Shaping a minibinder against a plant alcohol dehydrogenase-like domain

The starting design was a 75-residue minibinder that laid its second helix, two strands and nearby loops against an alcohol dehydrogenase-like N-terminal domain-containing protein from Pentapetalae. Nothing was measured in a laboratory: structures and outcomes alike were computed.

Target sequence: MAAIQSAEQEHPVPAFGWAARDQSGVLSPFNFSRRATGETDVKFKVLYCGICHSDLHMIKNEWGTSTYPLVPGHEIVGQVTEVGSQVTRFNPGDRVGVGCIVASCRSCDNCIDDLENYCPKYTLTYSGLSSDGTITYGGYSDVMVCDEHFVLRIPDALPLHSAAPLRR

Starting binder: GAREELRELIEESEEELEENEDDDEKILEIQAKYFNRILKVLAENPDEIVFMRMEDRPNGGDVPPLRFFLPGDDQ

The binder's Leu28, Gln31, Ala32 and Phe35 gathered around target Trp18, while its Leu39 and Leu42 covered target Leu27, Leu56 and Ile51. Binder Val50 and Met52 paired backbone to backbone with target Ile51 and Cys49. This design served as the current lead until a variant bettered it, and every swap was in the binder.

With F51Y and M52D, the first trial's binder was predicted to bind less readily. Tyr51 touched target Gly50 as phenylalanine had. Asp52 hydrogen-bonded to the backbone of target Cys49 but lost methionine's packing against Cys49, Ile51 and Tyr140. A short, charged side chain probably suited this nonpolar patch poorly.

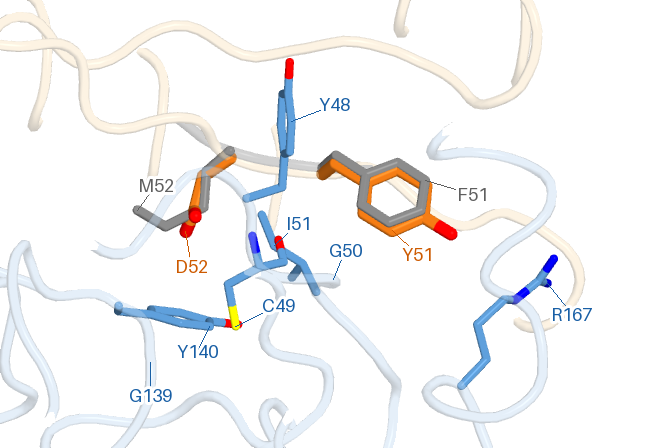
M52D and F51Y near target Cys49, Gly50, Ile51 and Tyr140, with old side chains gray, new ones orange and target residues blue. Throughout, dashed lines are the polar contacts of just the one model drawn; the discussion ignores those that don't recur across predictions.

In the model, L28W and R53W appeared to leave the binder worse at binding. Leu28 had reached target Phe16, Trp18 and Pro29, whereas Trp28 met only Pro29, suggesting that the large ring fitted badly. On the first strand, Trp53 kept arginine's contact with target Tyr48.

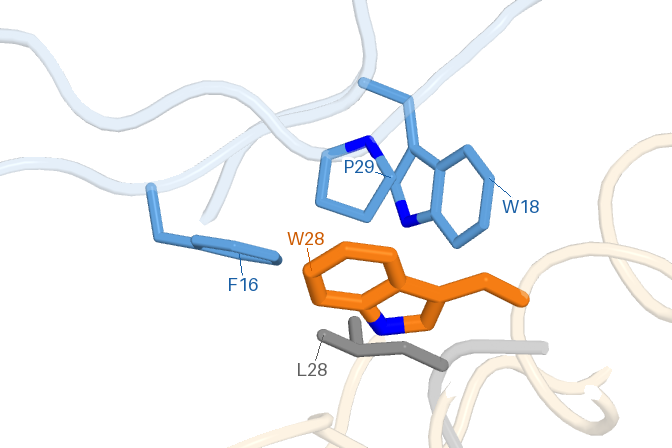
L28W beside target Phe16, Trp18 and Pro29.

Predicted affinity after L39K, L42E and I49V was sharply reduced. Lys39 left target Leu27 and hydrogen-bonded to the backbone of Gly25, while Glu42 traded target Ile51 for Cys52. The loop residue at 49 had hardly made contact to begin with. Replacing the helix's leucines with charges beside a greasy surface was the likeliest cause.

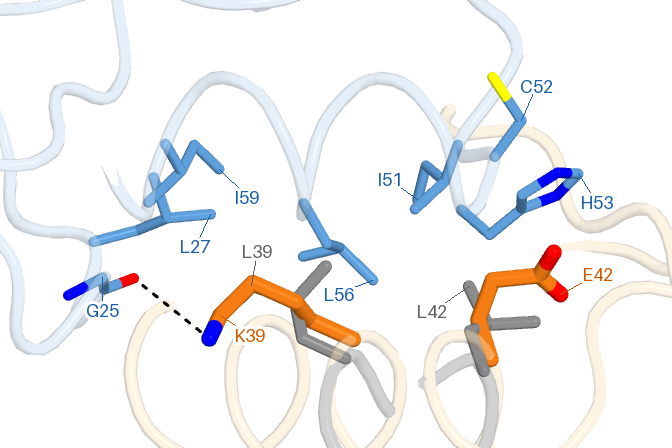
L39K and L42E near target Gly25, Leu27, Ile51 and Leu56.

Compared with the current lead, F35Y, V50I and P64V were predicted to reduce affinity. Tyr35 gained a hydrogen bond to target Tyr140 but left Trp18, and its helix neighbors Ala32 and Asn36 lost their contacts. Ile50 kept its backbone pairing, and Val64 added a backbone hydrogen bond to target Trp18. The new bonds apparently did not make up for a less settled helix.

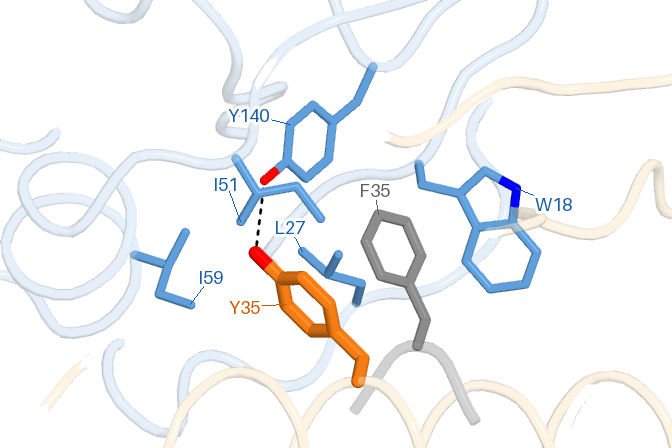
F35Y among target Trp18, Leu27, Ile51 and Tyr140.

The predicted effect of P46S, P64Y and L66V was weaker binding. The new residues touched target His53, Phe16 and Trp18 respectively, just as the old ones had, so the contacts did not explain the result. Removing prolines may have loosened the loops.

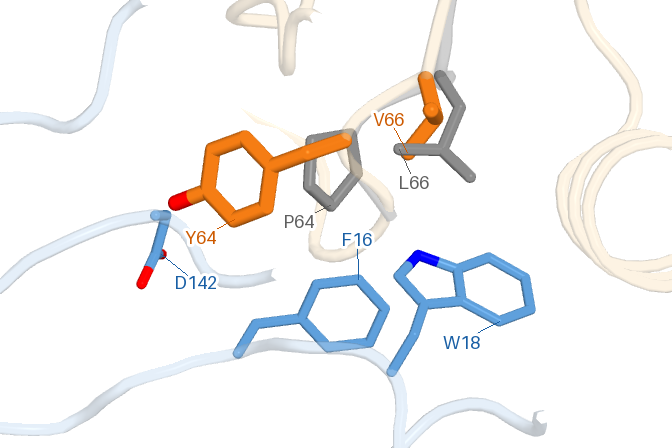
P64Y and L66V near target Phe16 and Trp18.

In predicted binding, the A43E and P65L variant was improved. Ala43, on the second helix, had only grazed target His53 and Leu56. The longer Glu43 formed a salt bridge with target Lys60, despite the like charge of target Glu62 nearby. Position 65 made no lasting contact in either form, so the bridge was the more plausible contributor, though it was never tested alone. This variant became the current lead.

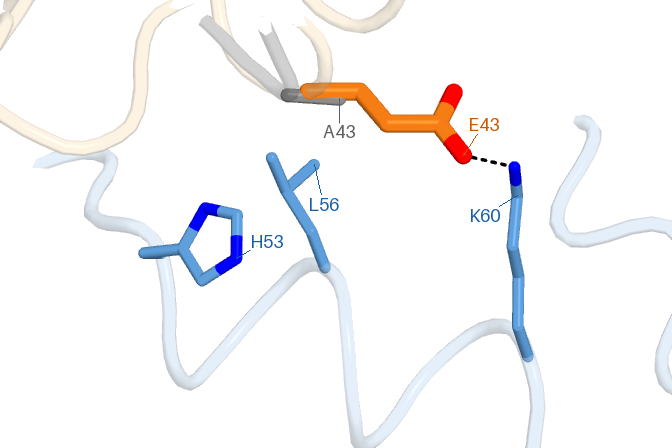
A43E beside target His53, Leu56 and Lys60.

Carrying S13N, E48N and I49E, the binder was expected to bind about as before. Positions 13 and 48 stayed off the interface. Glu49 formed a salt bridge with target Arg167, but binder Met52 and Met54 lost some packing, perhaps offsetting it. The swaps were not kept.

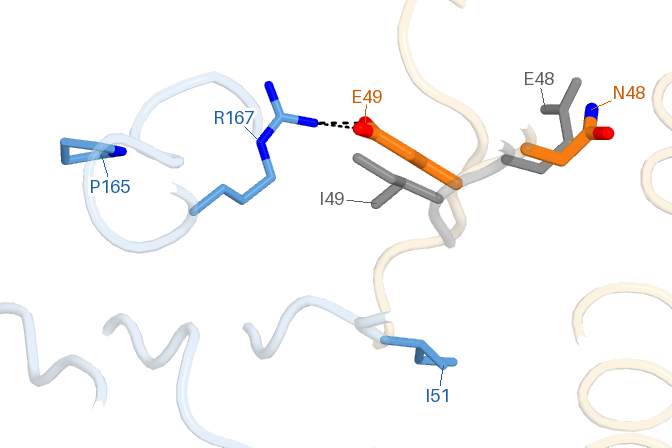
I49E and E48N near target Ile51, Pro165 and Arg167.

In the model, L28V, F35W and L66A left the binder poorer at binding. Val28 kept target Pro29 but lost Trp18, as did the neighboring Ala32. Trp35 retained phenylalanine's partners and added target Ile51, while Ala66 still touched Trp18. The smaller side chains at 28 and 66 may have covered that target ring too thinly.

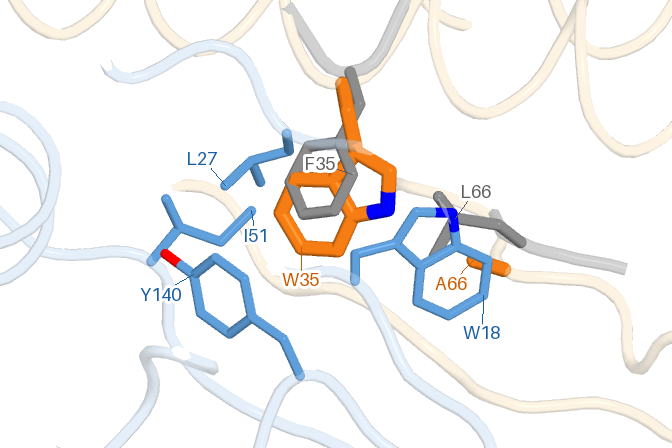
F35W and L66A near target Trp18, Leu27, Ile51 and Tyr140.

Computed affinity fell after L28M and F35M. Met35 kept the same partners, but Met28 exchanged target Trp18 for Phe16, and binder Gln31 and Ala32 also came off Trp18. Flexible methionines may have seated this stretch of helix less firmly.

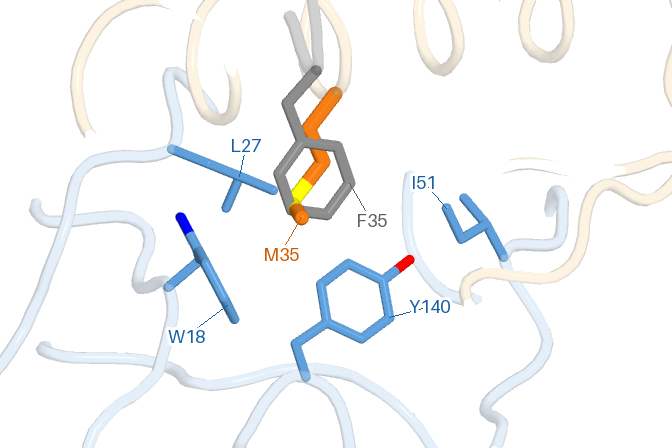
F35M among target Trp18, Leu27, Ile51 and Tyr140.

F35L and L66Y were predicted to roughly preserve the current lead's affinity. Leu35 still met target Trp18, Leu27 and Tyr140, so an aromatic ring did not seem essential there. On the second strand, Tyr66 reached target Phe16 as well as Trp18, possibly compensating as binder Leu28 left Trp18 and Met54 left Phe16. The lead stood.

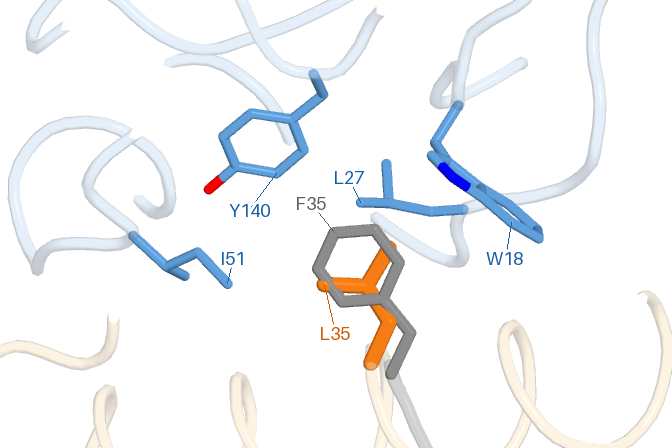
F35L among target Trp18, Leu27, Ile51 and Tyr140.

V50I and D74Y were expected to make binding neither stronger nor weaker. Ile50 preserved both the packing and the backbone hydrogen bond with target Ile51, as befitted a similar branched side chain. Near the binder's tail, Tyr74 only brushed target His161, against which aspartate had rested. Neither swap was retained.

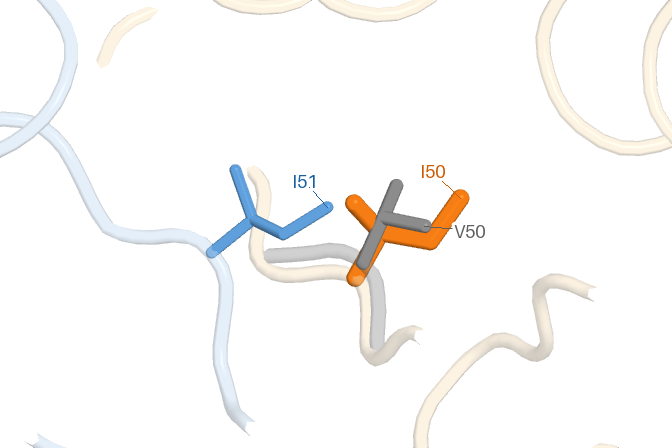
V50I beside target Ile51.

For the N36H and M52L variant, predicted binding was essentially unchanged. His36 gave up asparagine's contacts with target Val26 and Leu27, including a hydrogen bond, which suggested that these were dispensable. Leu52 reproduced methionine's backbone pairing and its packing on target Cys49, Ile51 and Tyr140, consistent with a need for nonpolar bulk. The current lead remained.

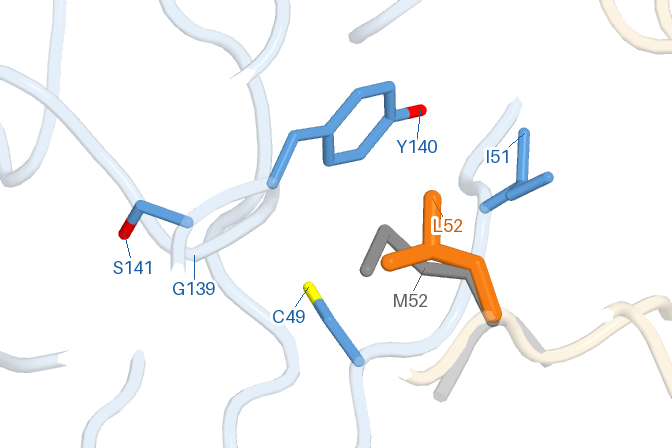
M52L beside target Cys49, Ile51 and Tyr140.

With S13L, E48Q and D74P, the binder was predicted to bind more readily. None of the new residues held a contact, and Pro74 dropped aspartate's contact with target His161. Elsewhere, binder Phe51 gained His161 and Leu39 gained target Ile51. The effect was presumably indirect, perhaps through reduced negative charge or a stiffer tail, and no single swap could be credited. This variant became the current lead.

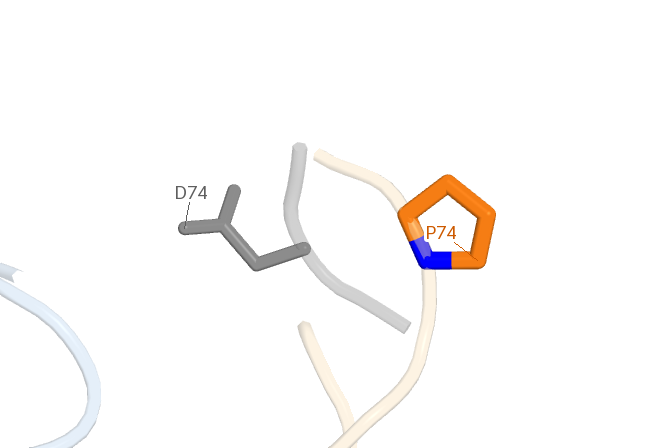
D74P, with the old binder laid onto the new pose and no target residue close enough to draw.

In the model, V50I, F51I and D56N left the binder about as good at binding. Ile50 again kept its pairing. Ile51 of the binder retained target His161 and traded Gly50 and Ala164 for Tyr48 and Pro165. Asn56 lost aspartate's salt bridge with target Lys45, which therefore seemed to matter little. These swaps were set aside.

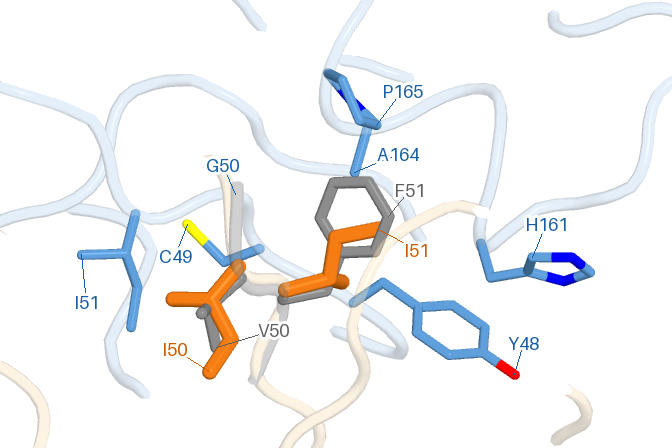
F51I and V50I near target Tyr48, Gly50, Ile51 and His161.

Predicted affinity after L39G, P64G and F68R was greatly reduced. Gly39 lost target Leu27 and Ile51 and scarcely reached Leu56, Gly64 left target Phe16, and Arg68 lost phenylalanine's hold on target Ile51. The binder shifted, drawing its Leu28 away from target Phe16 and Pro29. Stripping out so much nonpolar support probably unseated it.

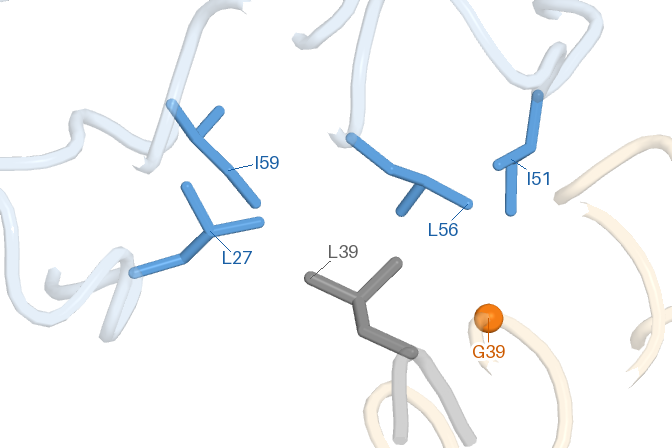
L39G near target Leu27, Ile51, Leu56 and Ile59.

The best design overall carried A43E and P65L together with S13L, E48Q and D74P. Its interface was modelled with confidence, and its predicted binding was far better than that of the start.

Final binder: GAREELRELIEELEEELEENEDDDEKILEIQAKYFNRILKVLEENPDQIVFMRMEDRPNGGDVPLLRFFLPGDPQ

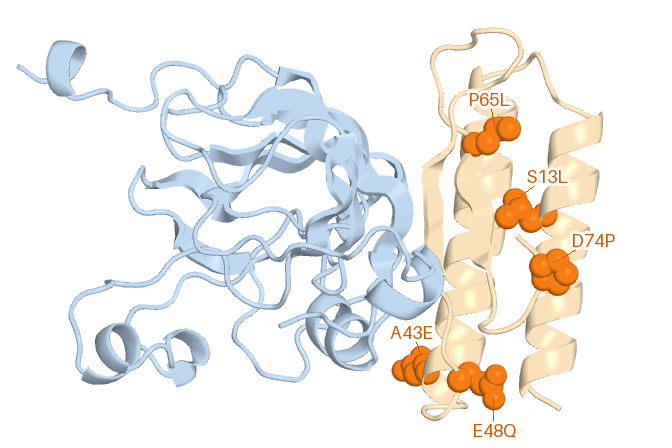
The final complex, with the target pale blue, the binder pale orange and side chains that differ from the start as orange spheres.

For this target, the predictions favored a nonpolar core, although grouped swaps left each position's share uncertain. They favored binder Leu28 and phenylalanine or leucine at 35 around target Trp18, with Leu39, Leu42 and Phe68 covering the patch formed by target Leu27, Ile51 and Leu56. Backbone pairing with target Cys49 and Ile51 went well with valine or isoleucine at binder position 50 and methionine or leucine at 52. Pro64 and a sizeable side chain at 66 suited target Phe16 and Trp18, and Glu43 facing target Lys60 was favored at the rim. The changes to avoid were charges at binder positions 39, 42, 52 and 68, glycine at 39, replacement of Leu28 or Pro64, and extra hydrogen bonds bought at the expense of packing.